# A helical minibinder modelled against Csm2

The target was Csm2, a type III-A CRISPR-associated protein from Clostridium. Nothing was tested at the bench: all structures and all effects on binding came from computation.

Target sequence: MKKFCKSDNDSKFKEYEEYFKKNILTLNKVDYDEFIEKGKAYSDLLKNNGLTTSMIRKIYNEILKANEAIDLKRLRPMLAYAYGRNRVKGLQSLFYTLDDVLKRLNPKTDSSEIENVKEFLEVIIAYMKFYGDRY

Starting binder sequence: SRRRRLYERMIEVFVHYARAAREARERRRHGHHHHHHHHRHDQHQREIILAILDGEIDVDEYEHELDPRSRRVAERIKRLLREAHQ

Structure prediction before any mutation:
């Protein structure tokens, strides 16, 4: 039987989503060189699948407003409404990753987890600039 | 290409800066969590550096808001940007 639709892109998205879901909140314990290489590759995949700097920066700015883990957990419904059913595959993938990560945050606040989420997005934004240049 | 390598170097400068800031915060934290208001300075610094890297703002417009360490990082990114556009 011939299977259409599910491409190597879908497998690649799953790989990066699972890696980051597992590793963002414990960033201080991961192989940071691996984290950066995965971030670089994920940024390329996201960019090639419609994620723009404007889109991710909007999400990042919302996360920067948060002072406590509960602020981020309260952001989940807004992200789901704005991005959860979006047809842009890169944005959808980023949403799936972030939503799971925010779901797992300790609601009584571990500031390191909040900072890890911010650092993840900063890495993605930075490498999206790299892949956004025309040469 | 030369320009591409310079951009990659700029991103590496930023990534190392962000990591170093996180590690410093964690060293200070040993059994003590950070107060949210005290962390806003660090966040503001990173926001400015990332915006400079992203081309949203100019170093010269915002250097007065940067602490000495963050200013040195911004100056390095500025030099790399200049080299990339020679």
């Amino acid at each position: 039987m011939k299977k259409f639709c599910k491409s190597d892109n879908d497998s690649k998205f799953k790989e990066y989503e699972e890696y980051f879901k597992k590793n963002i909140l414990t960033l201080n314990k991961v192989d940071y060189d691996e984290f950066i290489e995965k971030g670089k590759a994920y940024s390329d995949l996201l960019k090639n699948n419609g994620l723009t700097t404007s889109m991710i920066r909007k999400i990042y700015n919302e996360i920067l407003k948060a002072n406590e883990a509960i602020d981020l957990k309260r952001l989940r419904p807004m992200l789901a409404y704005a991005y959860g059913r979006n047809r842009v595959k890169g944005l959808q993938s980023l949403f799936y990753t972030l939503d799971d990560v925010l779901k797992r945050l300790n609601p009584k606040t571990d500031s390191s987890e909040i900072e890890n989420v911010k650092e993840f997005l900063e890495v993605i934004i930075a490498y999206m600039k790299f892949y956004g240049d025309r040469y | 290409s030369r320009r591409r390598r310079l951009y990659e170097r700029m991103i590496e400068v930023f990534v190392h800066y962000a990591r170093a800031a996180r590690e410093a915060r964690e060293r200070r934290r040993h059994g003590h969590h950070h107060h949210h208001h005290h962390h806003r300075h660090d966040q503001h610094q990173r926001e400015i550096i990332l915006a400079i890297l992203d081309g949203e703002i100019d170093v010269d417009e915002y250097e007065h808001e940067l602490d000495p360490r963050s200013r040195r990082v911004a100056e390095r990114i500025k030099r790399l940007l200049r080299e990339a556009h020679q």

The starting design, an 86-residue minibinder, laid its first two helices against a largely helical face of Csm2. From helix 1, I11, F14 and V15 together covered target Y32, I36, E122, A126, Y127 and F130, while L50 and L53 of helix 2 also met target A126. Charged pairs surrounded this patch: binder R22, R25 and R46 reached target E119, E115 and E122, and binder D54 reached target R57. Each mutant was made from, and compared with, the best design so far, here called the working design. All changes were in the binder.

1. The first mutant carried Q43S in helix 2. The glutamine had rested against target L64, hydrogen-bonding to its backbone and to target K118. Predicted affinity rose, and the mutant became the working design. Serine kept only the bond to K118. Elsewhere, binder R22 and E26 gained hydrogen bonds to target N28, while binder R25 lost its salt bridge to target E115. The shorter side chain may have let the helices settle differently while preserving a useful polar link.

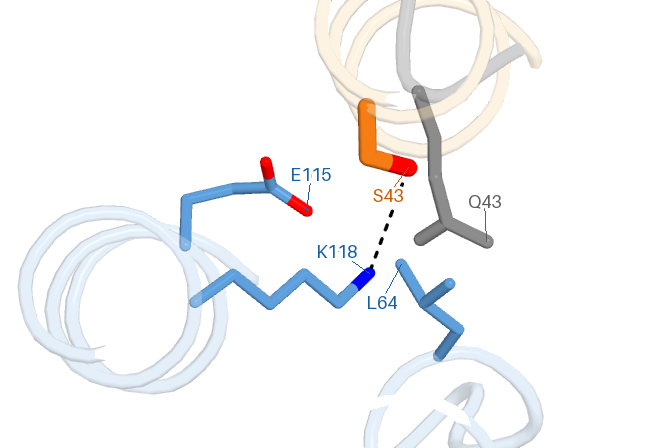
Q43S beside target L64, E115 and K118, with the old side chain in gray, the new one in orange and target residues in blue. These views use one predicted model apiece and draw its polar contacts as dashes; the description keeps to bonds found in a majority of the models.

2. V15F and R22A were made together in helix 1. The valine had touched target Y32 and I36; the arginine had lain against target L27, N28 and Y32, with a hydrogen bond to N28 and a salt bridge to target E119. The mutant was a far poorer predicted binder and was dropped. F15 met target E122 and V123 instead, and A22 made no lasting contact. Crowding at 15, the missing arginine, or both could have been responsible.

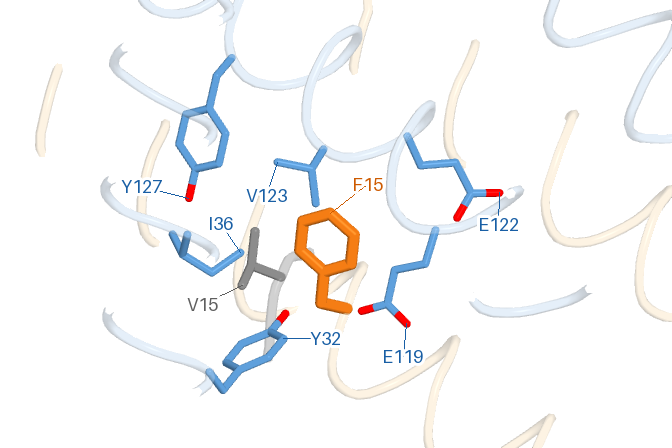
V15F among target Y32, I36, E122 and V123.

3. F14N replaced a helix 1 ring that had leaned on target E122. Predicted affinity fell steeply, and the phenylalanine stayed. The binder adopted a different pose, in which N14 only grazed target P77. A small polar amide probably could not supply the broad nonpolar surface that had helped seat the helix.

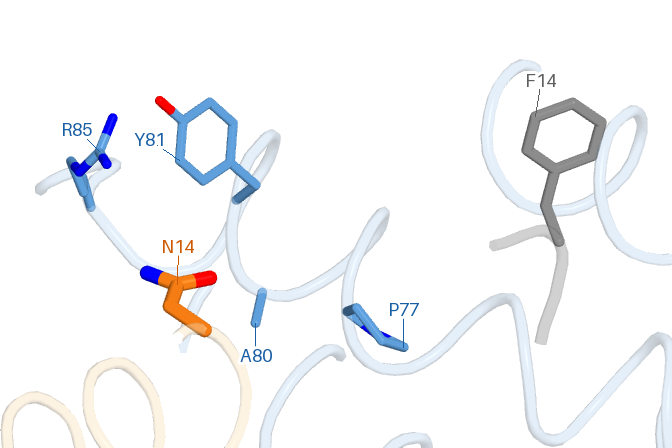
F14N near target P77, A80 and Y81, with the old binder laid onto the new pose.

4. This mutant combined A18L in helix 1 with R40Q in helix 2. The alanine had sat against target E119, and the arginine had brushed target N67. The pair was predicted to boost binding, and both changes entered the working design. L18 lightly touched target Y32, E119, E122 and V123, while Q40 hydrogen-bonded to N67. Binder R19 also gained a salt bridge to target D33, and binder R22 a hydrogen bond to target N116. Fuller packing and a well-matched pair of amides were both plausible causes, but neither change was tried alone.

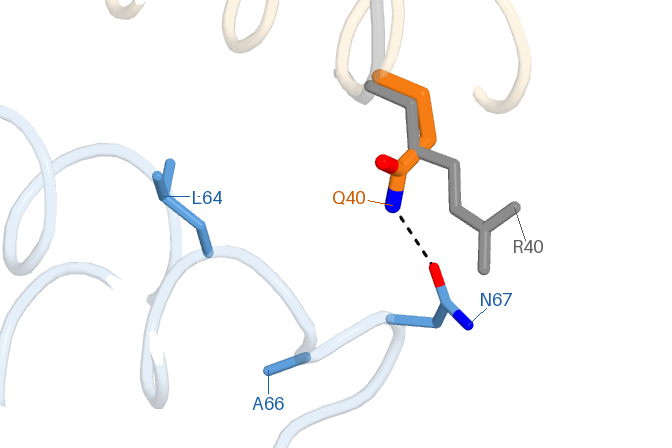
R40Q beside target L64, A66 and N67.

5. R46K and D54W altered two charged residues of helix 2. The arginine had formed salt bridges with target E115 and E122, and the aspartate with target R57. Predicted affinity fell, so neither change was kept. K46 preserved both bridges, while W54 gave up R57 to spread over target T53, I125, M128 and K129, with hydrogen bonds involving the backbone. The added contacts did not explain the decline; the indole may have been too bulky, or lysine a weaker partner than arginine.

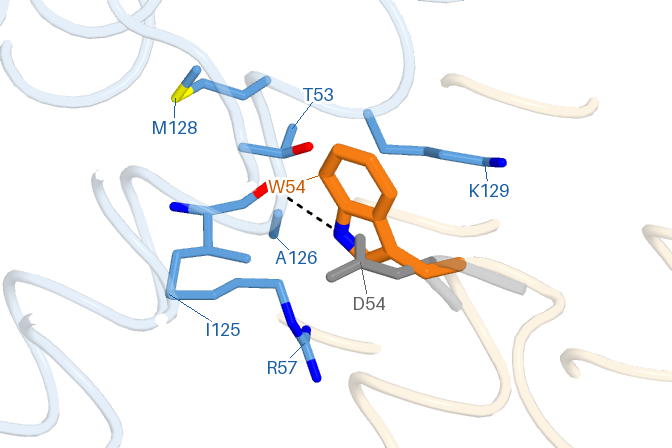
D54W among target T53, R57, I125, M128 and K129.

6. H36R changed a loop histidine that had no persistent contact with Csm2. Predicted binding stayed about the same, as did the working design. The arginine just reached target N67, apparently too glancing a touch to matter.

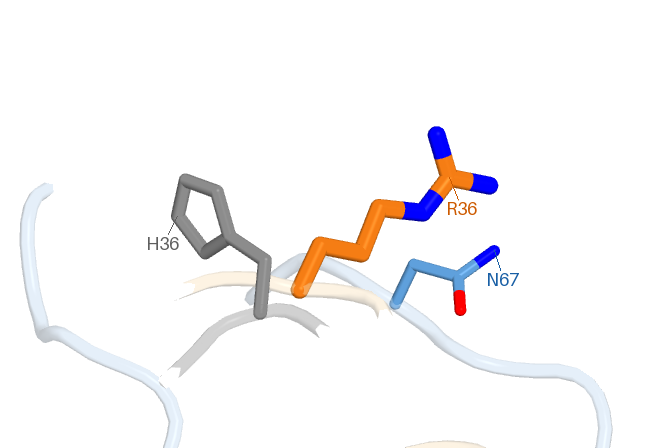
H36R near target N67.

7. S43Y returned to position 43 of helix 2, where serine was now hydrogen-bonding to target E115 and K118. The change was predicted to diminish binding greatly and was set aside. Tyrosine lay against both residues but bonded only to E115, and binder H39 lost contact with target S111, although binder R25 regained its bridge to E115. The rigid ring probably needed more room than this site offered.

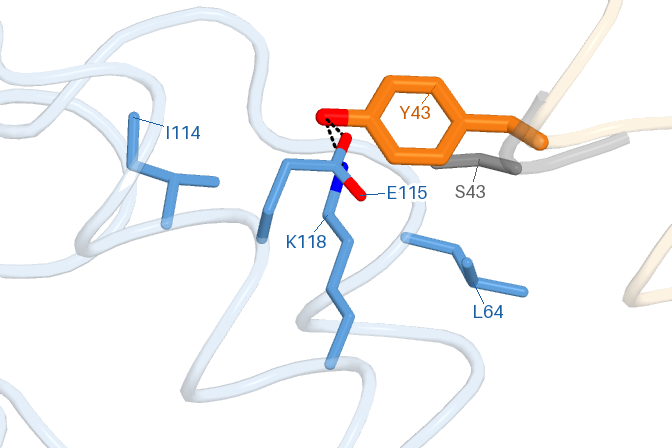
S43Y among target L64, I114, E115 and K118.

8. Y7L in helix 1 was paired with S43Q in helix 2. The tyrosine had rested on target K129, and the serine had bonded to target E115 and K118. Predicted affinity hardly moved, and the pair was not adopted. L7 met target D133, while Q43 again touched target L64 and bonded to K118. Serine's earlier advantage over glutamine may have depended on its surroundings, or the change at 7 may have offset its loss.

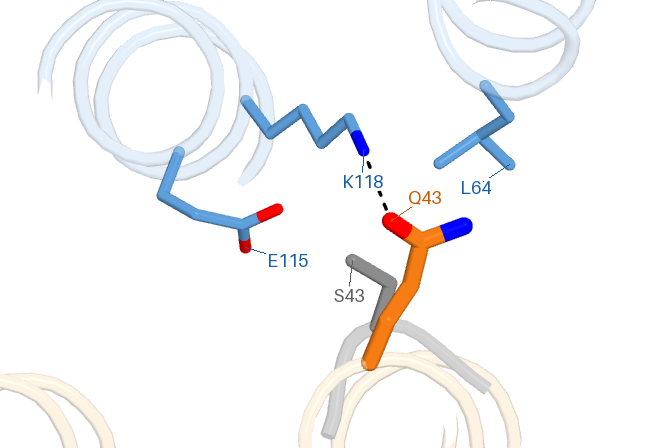
S43Q beside target L64, E115 and K118.

9. F14I put a branched aliphatic residue in helix 1 where the ring had covered target E122 and A126. The result was a much poorer predicted binder, and F14 was retained. Isoleucine scarcely reached A126, and binder S43 lost its bond to target E115. Taken with F14N, this suggested that the site needed the reach and flat face of the ring, and that hydrophobicity alone was insufficient.

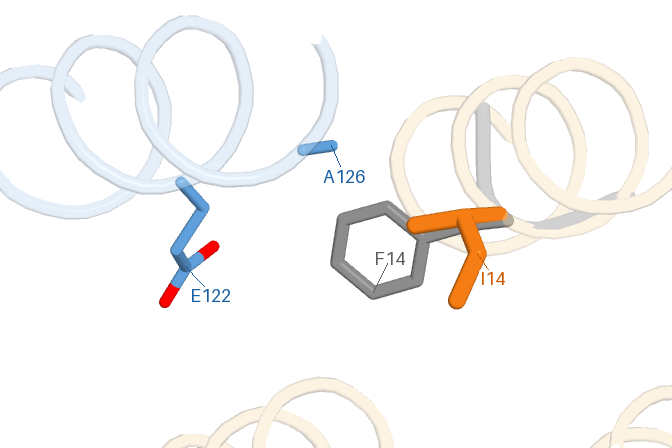
F14I beside target E122 and A126.

10. R22E reversed a charge in helix 1. The arginine had lain along target L27 and Y32, hydrogen-bonded to target N116 and paired with target E119. Predicted affinity fell, and the mutant was discarded. Of those partners, glutamate kept only L27. Losing the salt bridge and placing an acid near E119 probably both hurt, a reading consistent with the earlier mutant containing R22A.

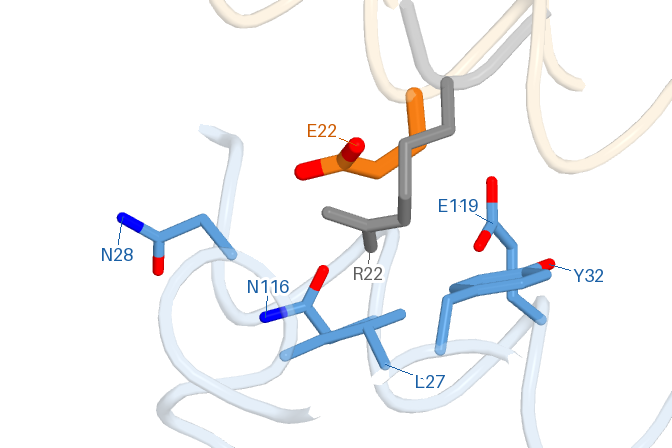
R22E among target L27, Y32, N116 and E119.

11. D54L exchanged the helix 2 aspartate, the partner of target R57, for leucine. This mutant was a better predicted binder and took over as the working design. Leucine nestled against target I125 and K129, while binder R22 lost its bond to target N116. Covering the isoleucine and, presumably, the lysine's hydrocarbon stem seemed worth more than the salt bridge. Tryptophan had reached the same surface, but with far more bulk and alongside R46K.

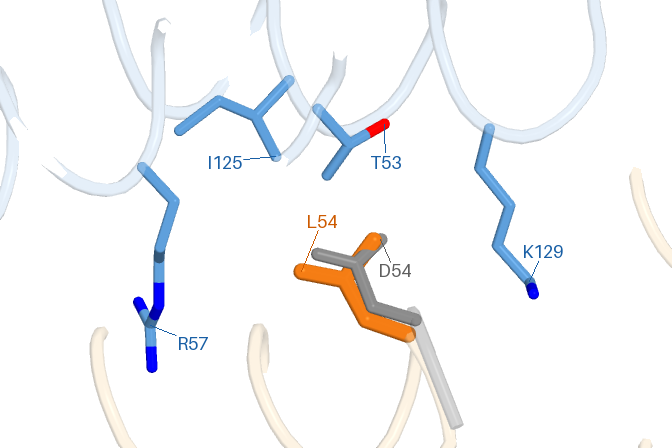
D54L among target T53, R57, I125 and K129.

12. H34L replaced a loop histidine that made no regular contact with the target. It left predicted affinity essentially unchanged and was not carried forward. Leucine likewise found no partner, so its hydrophobic surface presumably had nothing on Csm2 to cover.

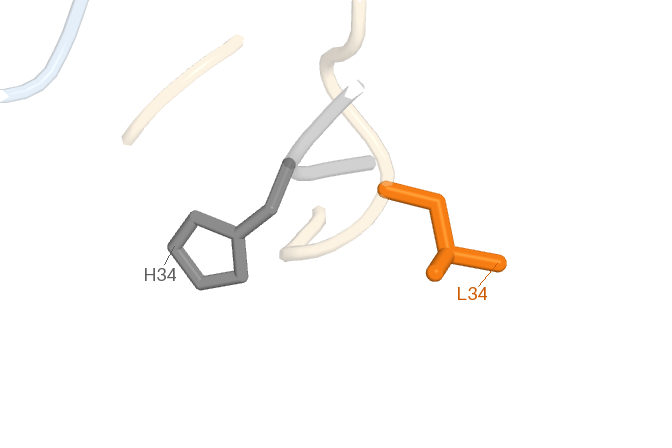
H34L, with the old binder laid onto the new pose and no target residue close enough to draw.

13. H36R in the loop was tried again, now with E75R in helix 4; neither original residue had engaged the target steadily. The mutant was neither a better nor a poorer predicted binder, and the working design stood. Both arginines stayed free of lasting contacts, although binder R29 came to touch target S112. Extra positive charge seemed of little use without an acidic partner in reach.

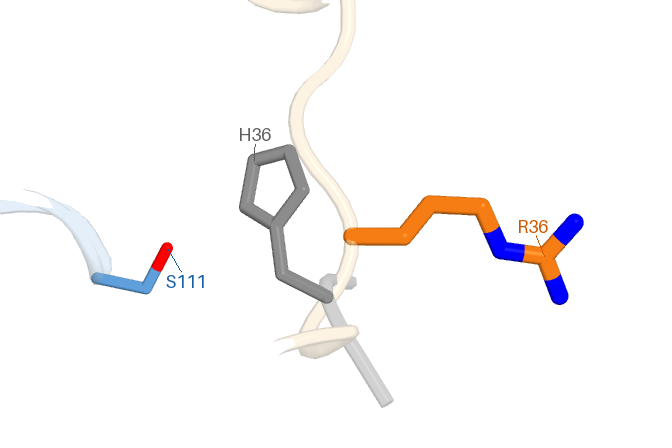
H36R near target S111.

14. V73A trimmed a helix 4 valine that lay off the interface. Predicted binding held level, and the change was not taken up. Alanine also stayed clear of the target, and binder L18 lost its contact with target E122 at no evident cost. The modelled interface apparently depended little on this valine.

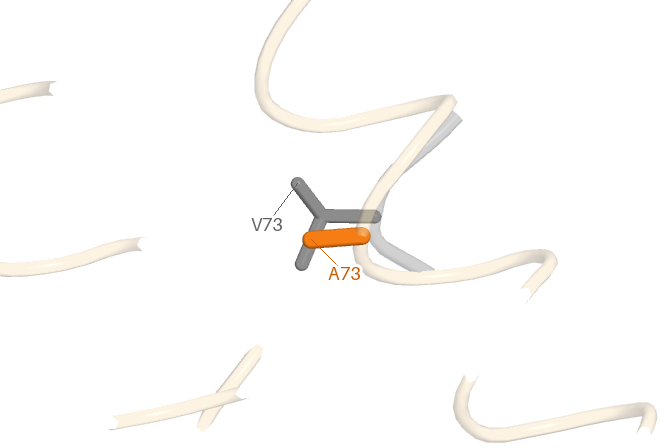
V73A, with no target residue close enough to draw.

15. E26N changed a helix 1 glutamate that had skimmed target N28 and S112. There was no appreciable shift in predicted affinity, so the glutamate remained. Both N26 and binder R22 hydrogen-bonded to N28. Such bonds at the rim may do little more than replace bonds to water.

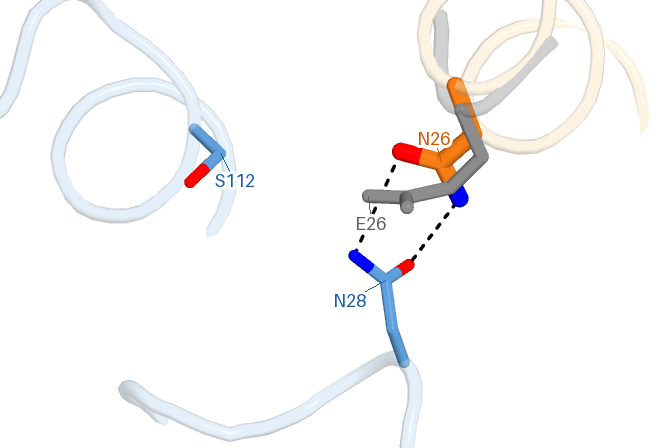
E26N beside target N28 and S112.

16. L53Y enlarged a helix 2 residue that had rested on target A126. The mutant's predicted binding was comparable, and the working design kept leucine. Tyrosine maintained the contact, hydrogen-bonded to the backbone of A126 and extended to target K129. The site evidently had room for a ring, but the cost of shielding a hydroxyl from water may have cancelled the gain.

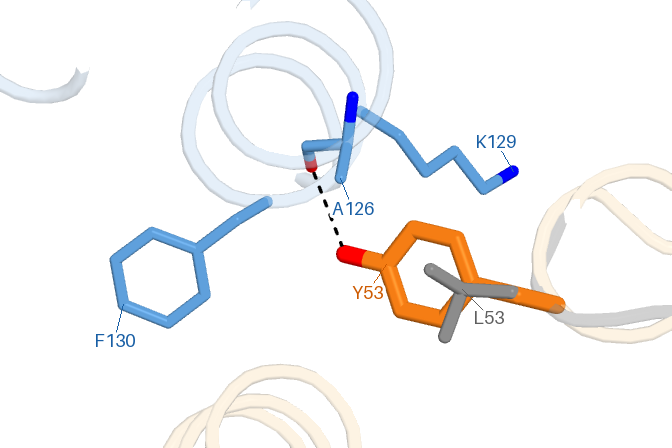
L53Y beside target A126, K129 and F130.

17. Y7A removed a helix 1 ring that was now lying against target F130. Predicted affinity was about the same, and the change was left out. Alanine still touched F130. In agreement with the mutant containing Y7L, the ring seemed to contribute little here.

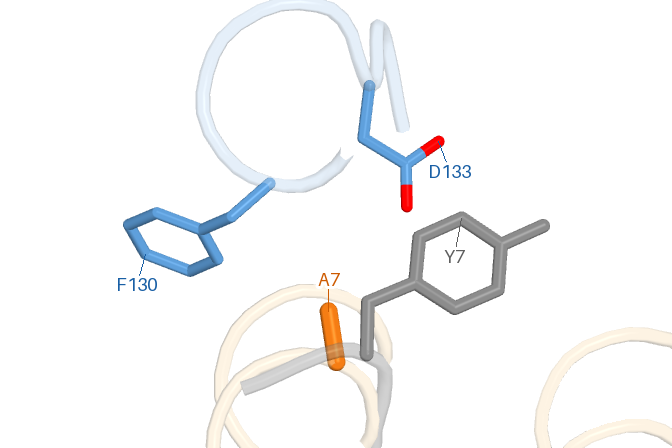
Y7A near target F130 and D133.

18. L54I swapped the helix 2 leucine on target I125 and K129 for its isomer. Predicted binding was little altered, and leucine stayed. Isoleucine covered the same residues; binder E47 gained a salt bridge to target R57, and binder V15 lost contact with target Y127. A medium-sized aliphatic side chain seemed to serve whichever way it branched.

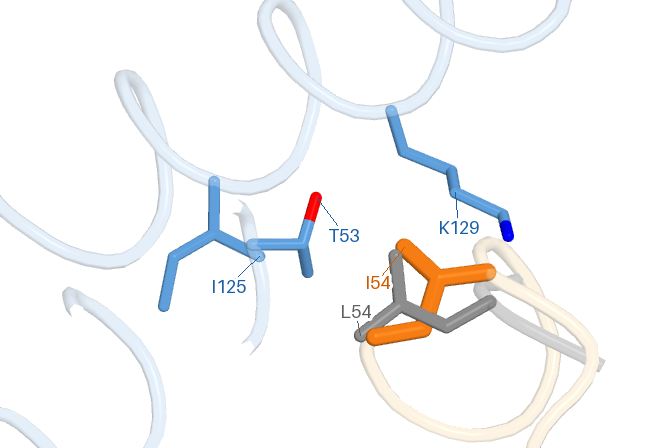
L54I among target T53, I125 and K129.

The best design overall was mutant 11, which carried A18L, R40Q, Q43S and D54L. It was a far better predicted binder than the starting design, and its interface was modelled with confidence.

Final binder sequence: SRRRRLYERMIEVFVHYLRAAREARERRRHGHHHHHHHHQHDSHQREIILAILLGEIDVDEYEHELDPRSRRVAERIKRLLREAHQ

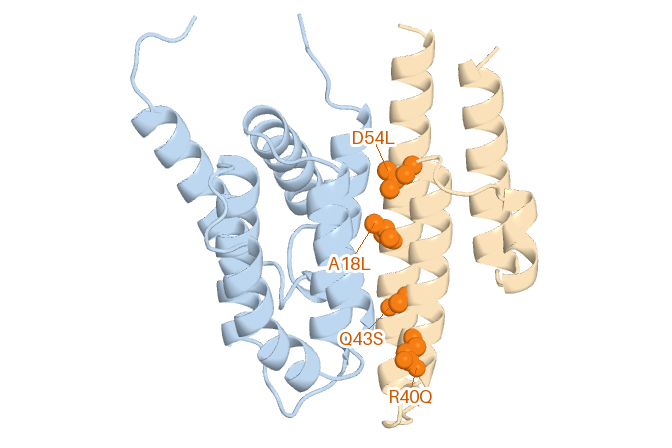
The final complex, with the target in pale blue, the binder in pale orange and the side chains that differ from the start as orange spheres.

The predictions favored a nonpolar center over target I125, A126, Y127 and F130, edged by well-placed polar groups. Binder position 14 called for phenylalanine against target E122 and A126, and position 54 for leucine or isoleucine against target I125 and K129. Binder I11, V15, L50 and L53 completed the patch, although 11 and 50 were never varied. Position 22 favored arginine facing target E119, and binder R46 paired with target E115 and E122. A small polar serine suited position 43, beside target K118, with glutamine tolerated in one combination. Binder L18 and Q40 were favored as a pair.

The predictions argued against asparagine or isoleucine at binder position 14, tyrosine at 43 and glutamate at 22, and against the combinations V15F with R22A and R46K with D54W. The changes tried at 7, 26, 34, 36, 53, 73 and 75 made little difference. On this surface, side chains of the appropriate size and charge were favored over those that merely added contacts.